Designing a minibinder against a lactococcin 972 family bacteriocin

The surface that the binder covered on this target, a lactococcin 972 family bacteriocin from Streptomyces, was made of exposed strand edges, a sheet face rich in aromatic side chains, and an adjoining loop. The structures and binding effects described here were all computed, and none was measured.

Target sequence: MGCGGDQDGRFDLYAAGLHGASGGNWCYGYNLTTDGKYCYSNYYHSTKDHHSTVKIAGGSNTGYAFAGQTSYANRTAGAAYTCETFYSLDE

Starting binder, 73 residues: QPHRHRQRSSIMYLRKSNGDIYEWKDPFDNDYDYPYPLTLLDVTLDGKTVTMTFKDENGNIRIYTQIARRIAQ

Backbone model:
């Protein structure tokens, strides 16, 4: 998976999705290492402004981007927390 | 109006050196009512048996074992 969560050989355990979404491209998932669960949500749209969000361990992080740029959101927490990932168009 | 699209990443993957990919359910992808601040210590795959070893916040060892599914090469 050639998504933004694929770092180096230390990220052997992962979850990932990459697909077209609402006319853009959505790359999401997590990497699980001894350093924790790195939860990420990255979204690109060529013609619409947008944002992406992650929620894990009761907290969240949101990244915003104009059309033609990728929004980035990530948050690291303990291994037992559920990684939830979101994107939205800002129309 | 904005359309918020949501995904939970519920399947874990491991790639072996020979190229085989194994998958299993993330043991913590069930909206736990009790958060576990667990630290991953080790993962092993013996045949299709995956074993994940964690340490909790009190130093106690937690071991989770599942049967993985091999994805066709």
């Amino acid at each position: 998976m050639g998504c933004g969560g694929d770092q180096d050989g230390r990220f052997d355990l992962y979850a990932a999705g990459l697909h077209g979404a609402s006319g853009g491209n959505w790359c999401y998932g997590y990497n699980l290492t001894t350093d924790g669960k790195y939860c990420y949500s990255n979204y690109y749209h060529s013609t619409k402004d947008h944002h992406s969000t992650v929620k894990i361990a009761g907290g969240s992080n949101t990244g915003y981007a104009f059309a033609g740029q990728t929004s980035y959101a990530n948050r690291t927490a303990g291994a037992a927390y559920t990684c939830e990932t979101f994107y939205s168009l800002d129309e | 109006q904005p359309h918020r699209h949501r995904q939970r990443s519920s399947i874990m993957y491991l790639r072996k050196s020979n190229g085989d990919i194994y998958e299993w359910k993330d043991p913590f992808d069930n909206d736990y009512d009790y958060p576990y601040p667990l630290t991953l210590l080790d993962v092993t795959l013996d045949g299709k048996t995956v074993t994940m070893t964690f340490k909790d916040e009190n130093g106690n060892i937690r071991i989770y074992t599942q049967i993985a599914r091999r994805i066709a090469q």

Each mutant was made from the parent sequence, meaning the best binder up to that point, and compared with it. Mutations always refer to the binder.

1. R6G removed a first-strand arginine that formed a salt bridge with target E84 and lay against F86. With R6G, the modelled complex seemed just as tightly bound, and the parent sequence stayed. Glycine only grazed target W26, T85 and F86, so the salt bridge was apparently dispensable.

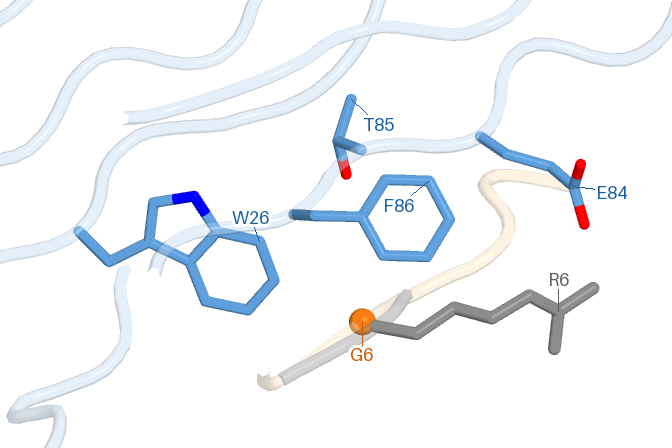
R6G near target W26, E84, T85 and F86, with the old side chain gray, the new one orange and target residues blue. Only one of the repeated predictions is pictured each time, with dashes for its possible hydrogen bonds; a bond that most other predictions lack is treated as absent in the text.

2. R6E reversed the charge facing target E84, while M12Y replaced a second-strand methionine resting on target L13, Y30 and L32. The pair was predicted to be a large setback and was dropped. No reliable complex emerged. Repulsion from E84 or crowding by the rigid tyrosine could have been responsible.

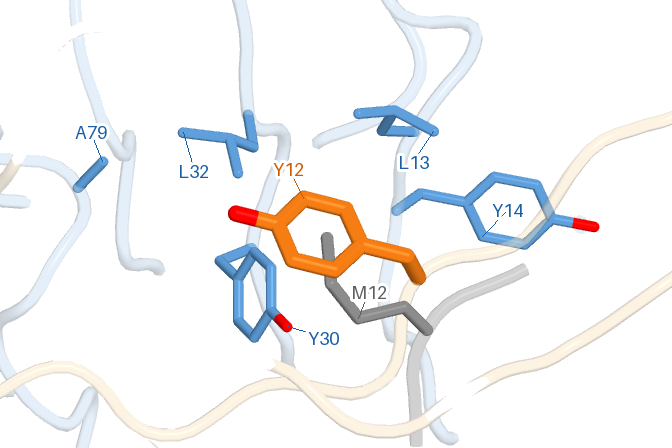
M12Y overlaid on the parent pose, near target L13, Y30 and L32.

3. P37D replaced a loop proline that only brushed target Y81. The computed effect on binding was favorable, and this mutant became the parent sequence. Aspartate lightly touched target G78, A79 and Y81, while binder M12 lost contact with target L32. These contacts did not explain the gain.

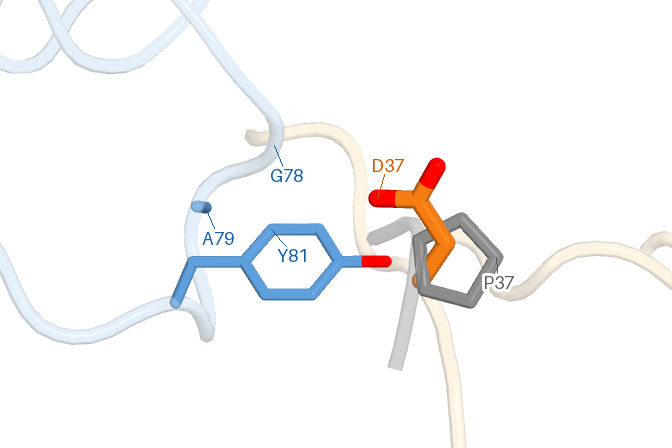
P37D beside target G78, A79 and Y81.

4. P2E, S9A, S17K and N18D altered loop positions. P2 had grazed target S88 and L89, S9 had leaned on target Y30, and the other two had no steady contact. Predicted binding improved, and all four were carried forward. K17 met target G9 and R10, with a backbone hydrogen bond to R10. Binder R15 gained a backbone bond to target D12, and binder D33 reached target Y81, though binder Y13 left target A15. Longer strand pairing may have helped, but no mutation could be credited alone.

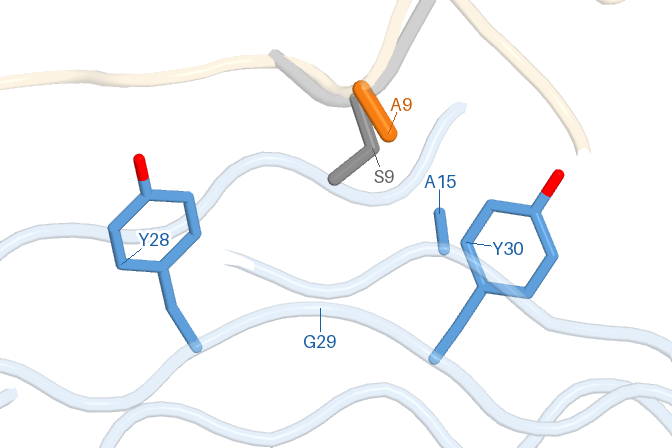
S9A among target A15, Y28, G29 and Y30.

5. H3M, R4F, R6H and Q7Y rewrote the N-terminal segment. H3 had skimmed the target around S88, R4 had touched target F86 near the like-charged K55, and R6 had paired with target E84. Q7 had contacted target W26, Y28 and T85. The modelled complex seemed more loosely bound, and the mutant was set aside. F4 removed the like-charge pairing, H6 hydrogen-bonded to E84, and Y7 kept glutamine's contacts. Farther away, binder L14 and K16 lost target F11, which may have mattered more.

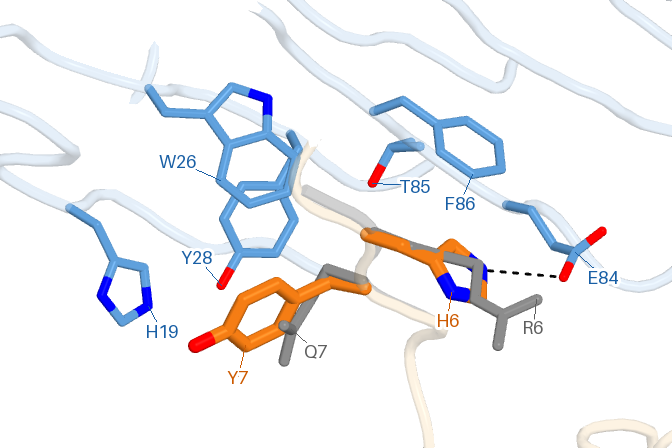
Q7Y and R6H near target W26, Y28, E84, T85 and F86.

6. R15E, K17M, D37L and L40Y came together. R15 had formed a salt bridge and backbone bond with target D12. K17 had touched target G9 and R10, D37 target Y81, and L40 target L32 and T33. The set was predicted to be a major setback and was discarded. With no dependable pose, the cause stayed open, although glutamate facing D12 was a plausible source of repulsion.

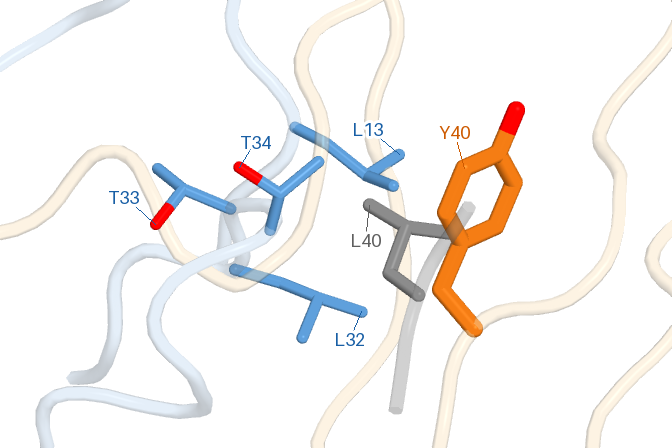
L40Y overlaid on the parent pose, near target L13, L32, T33 and T34.

7. W24A shrank a third-strand tryptophan resting on target L13, and D33Y enlarged a loop residue touching target Y81. The computed verdict on binding was strongly unfavorable, so neither was kept. The binder found no convincing placement. Losing the large indole could have undermined both the interface and the binder's fold, though D33Y could also have contributed.

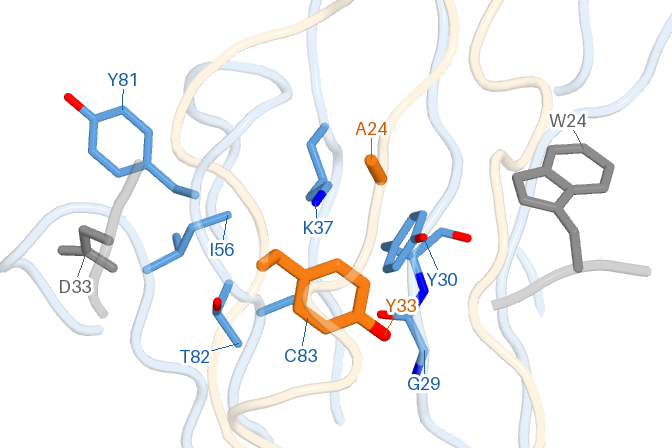
D33Y and W24A overlaid on the parent pose, with target Y30, K37, Y81 and T82.

8. M12L, K17E, D33E and L40I changed residues that touched, respectively, target L13 and L32, G9 and R10, Y81, and L32 and T33. Binding was predicted to be severely compromised, and the parent sequence stood. No trustworthy complex was obtained. Three of these swaps were conservative, so either side-chain shape mattered closely or the charge reversal at position 17 was costly.

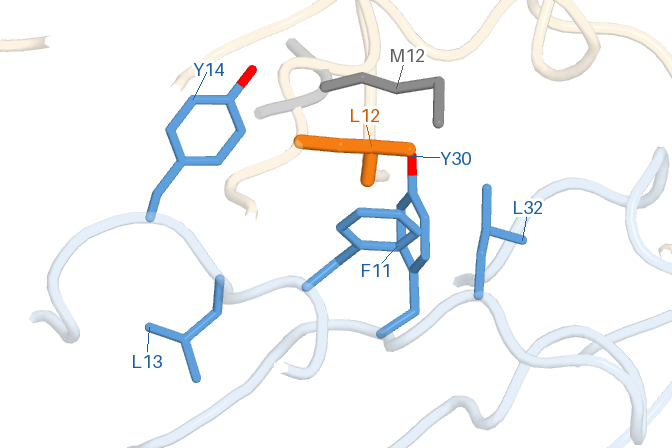
M12L near target F11, L13, Y30 and L32.

9. K25Y, D26N, K48D and A68G included only one steady contact residue, the loop's D26, which hydrogen-bonded to target Y30. The modelled complex seemed far more loosely bound, and the set was dropped. Its pose was uncertain. Asparagine may have been a weaker acceptor for the tyrosine hydroxyl, or the other mutations may have unsettled the fold.

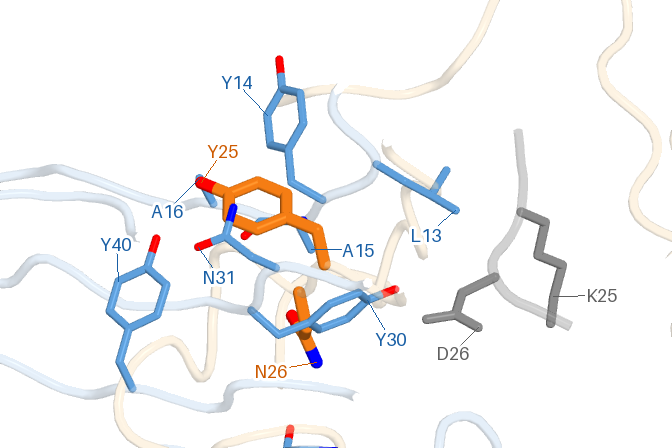
D26N and K25Y overlaid on the parent pose, with target L13, Y14, A15 and Y30.

10. A9L enlarged a loop alanine touching target Y30, and R15K replaced the arginine paired with target D12. The pair was predicted to be an improvement and became the parent sequence. Leucine nestled among target A15, Y28, G29, Y30 and C83, while lysine kept the backbone bond to D12 without the salt bridge. Binder D37 gained a hydrogen bond to target Y81, and binder L40 reached target L13, while binder R8 and M12 each lost a contact. Filling a hydrophobic hollow was the likeliest benefit, although A9L was not tested alone.

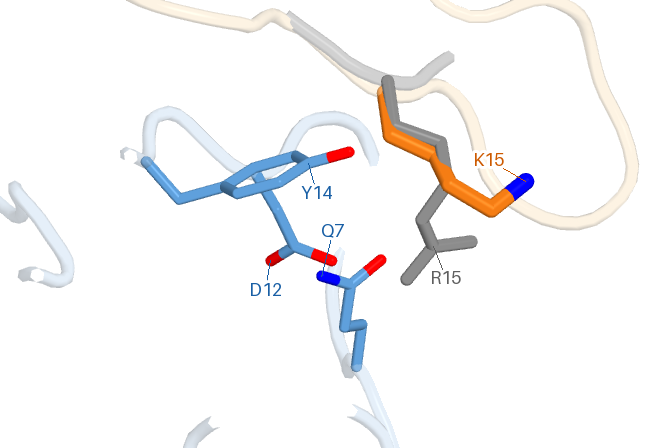
R15K beside target Q7, D12 and Y14.

11. Q7W replaced the glutamine that lay on target W26 and Y28 and bonded to the T85 backbone. L45V shortened a leucine grazing target F11. The computed effect on binding was very unfavorable, and both were rejected. W7 retained only Y28, V45 had no steady contact, and binder H5 lost its backbone bond to target Y87. The bulky indole may have displaced the first strand, whose pairing had survived tyrosine here.

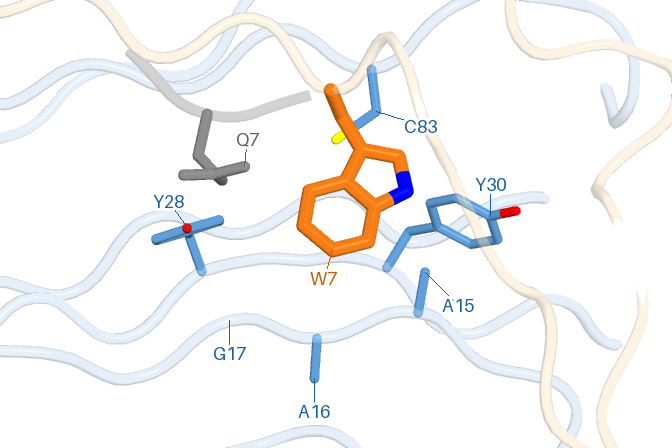
Q7W with the parent overlaid on the mutant pose, near target A15, Y28, Y30 and C83.

12. L14H changed a second-strand leucine lying against target F11 and L13. Predicted binding was badly compromised, so leucine stayed. Histidine still touched L13 and hydrogen-bonded to the F11 backbone, but binder K15 lost its backbone bond to target D12, and binder K16 left F11. A polar ring probably suited this greasy patch poorly and loosened the neighboring strand pairing.

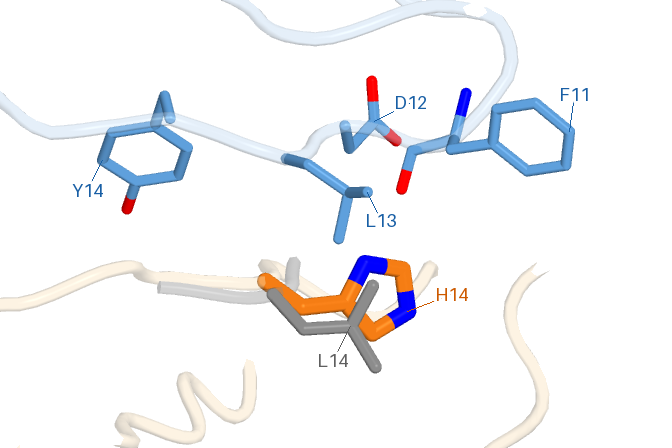
L14H beside target F11, D12, L13 and Y14.

13. F54N replaced a fifth-strand phenylalanine that rested on target A79. With F54N, the modelled complex seemed much more loosely bound, and it was not kept. Asparagine scarcely reached A79, and contacts shifted widely, including loss of the bond from binder D37 to target Y81. The ring probably both covered A79 and supported the surrounding binder structure.

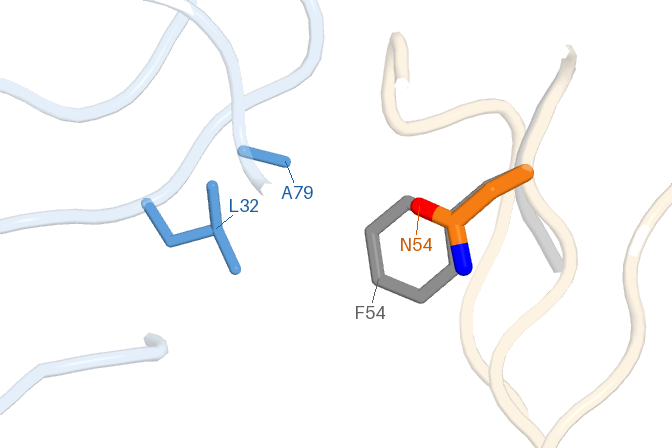
F54N near target L32 and A79.

14. D33N neutralized the aspartate touching target Y81. L38F enlarged a loop leucine that lay on target A80 and made a backbone bond with A79. The pair was predicted to be a setback and was dropped. F38 preserved both contacts, but N33 lost Y81, as did the hydrogen bond from binder D37. A weaker hold on that tyrosine may explain the result.

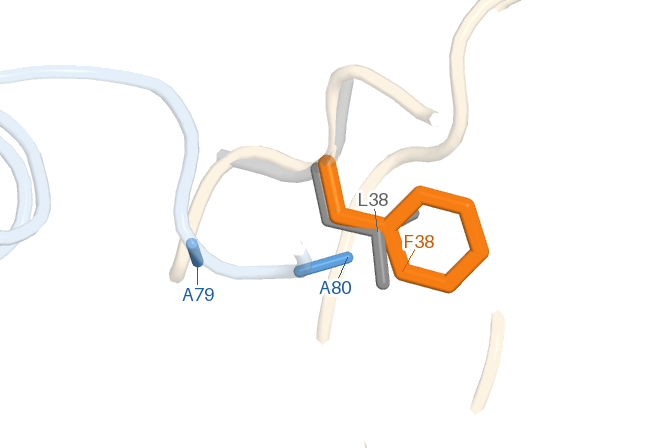
L38F beside target A79 and A80.

15. H5Q, L9Q, W24Y and Q66F were combined. H5 had paired with target Y87, L9 had filled the hollow by target Y28 and Y30, W24 had touched target L13, and Q66 had no steady contact. The computed call on binding was strongly unfavorable, and the parent sequence remained. Q9 and Y24 made only glancing contacts. Q5 took over binder Q7's partners, and binder H3 paired with Y87, suggesting that the strand had slipped by two residues, perhaps for lack of its leucine anchor.

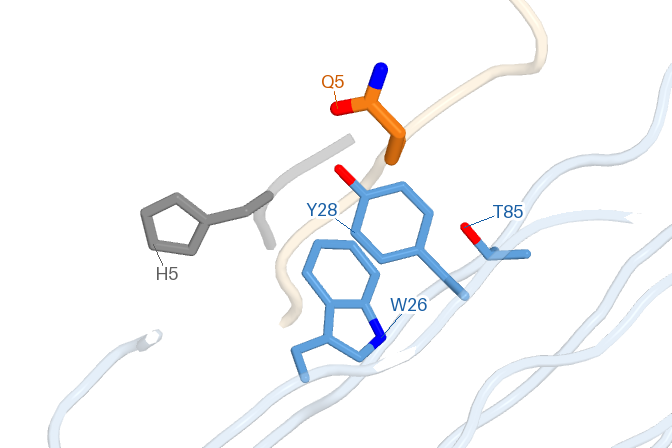
H5Q with the parent overlaid on the mutant pose, near target W26, Y28 and T85.

16. Q1E, H5Q, R8E and Y34D changed two residues without steady contacts, Q1 and R8, along with H5 on target Y87 and Y34 on target A80. Binding was expected to be greatly compromised, and none was retained. No credible pose formed. Added negative charge may have been unwelcome on this acidic target, or the lost rings may have mattered.

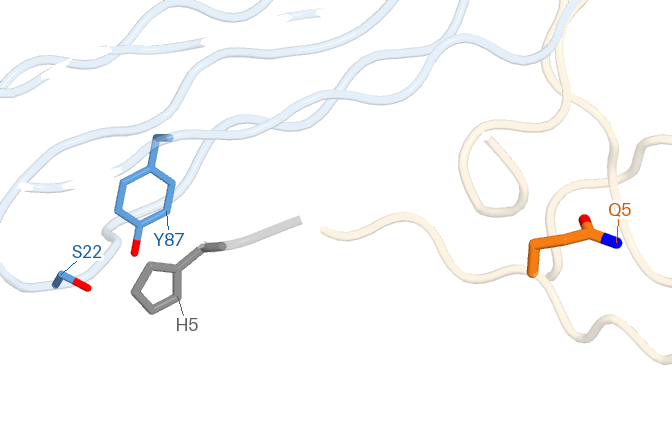
H5Q overlaid on the parent pose, near target S22 and Y87.

17. Y13W enlarged a second-strand tyrosine that met target Y14 through both packing and a backbone bond. The modelled complex seemed more loosely bound, so tyrosine stayed. Tryptophan kept both interactions and added target A15. The contacts offered no explanation for the decline.

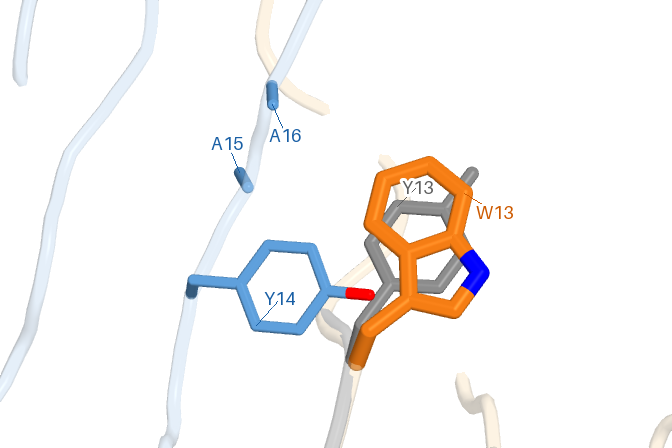
Y13W beside target Y14, A15 and A16.

18. E2N replaced a glutamate that now hydrogen-bonded to target H51 and touched S88. L40H replaced the fourth-strand leucine on target L13, L32 and T33. Together they were predicted to be a large setback and were discarded. The pose was unresolved. Histidine may have fitted poorly between the target's leucines, though E2N's share was unknown.

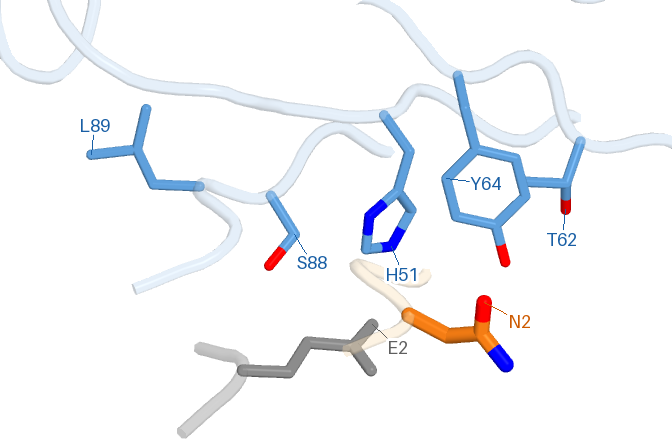
E2N overlaid on the parent pose, near target H51, S88 and L89.

19. L9F put a ring where leucine had touched target A15, Y28, G29, Y30 and C83. The computed effect on binding was unfavorable, and leucine was kept. Phenylalanine held all those partners and added target T85, while binder D37 traded its hydrogen bond to target Y81 for one to the A79 backbone. The larger ring may have overfilled the hollow and nudged the binder.

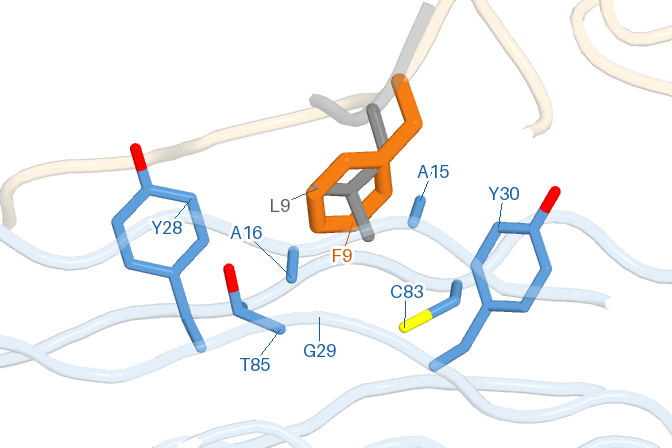
L9F among target A15, Y28, G29, Y30, C83 and T85.

The best design overall was mutant 10, which carried P2E, S9L, R15K, S17K, N18D and P37D. It was predicted to bind far better than the starting binder, with a confidently modelled interface.

Final sequence: QEHRHRQRLSIMYLKKKDGDIYEWKDPFDNDYDYPYDLTLLDVTLDGKTVTMTFKDENGNIRIYTQIARRIAQ

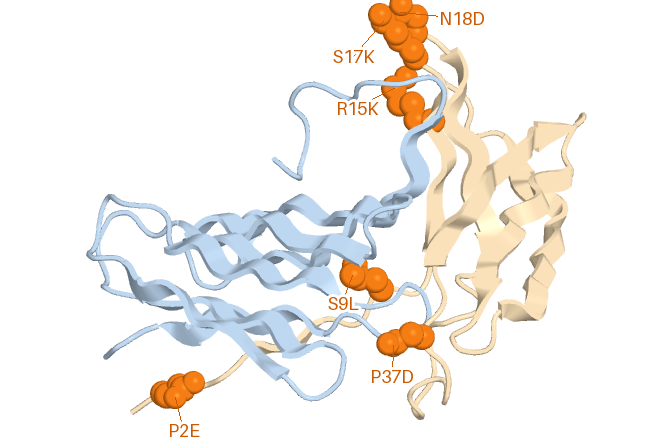
The final complex, with the target pale blue, the binder pale orange and side chains that differ from the start as orange spheres.

The predictions favored a binder that paired with two target strand edges: binder H5 and Q7 with target Y87 and T85, and binder Y13 and K15 with target Y14 and D12. Between them, position 9 did better with leucine than phenylalanine in the hollow by target Y28 and Y30. Single mutations supported hydrophobic L14 against target F11 and L13, F54 against target A79, tyrosine over tryptophan at 13, and aspartate over proline at 37, near target Y81. Binder M12, W24, D26 and L40 also appeared worth keeping, though they were only changed in combinations.

The models argued against polar residues on the hydrophobic patches, larger rings where a side chain already fitted, and changes that disturbed strand pairing. Salt bridges to target E84 and D12 appeared optional, but both mutants that placed a glutamate opposite one of them fared poorly.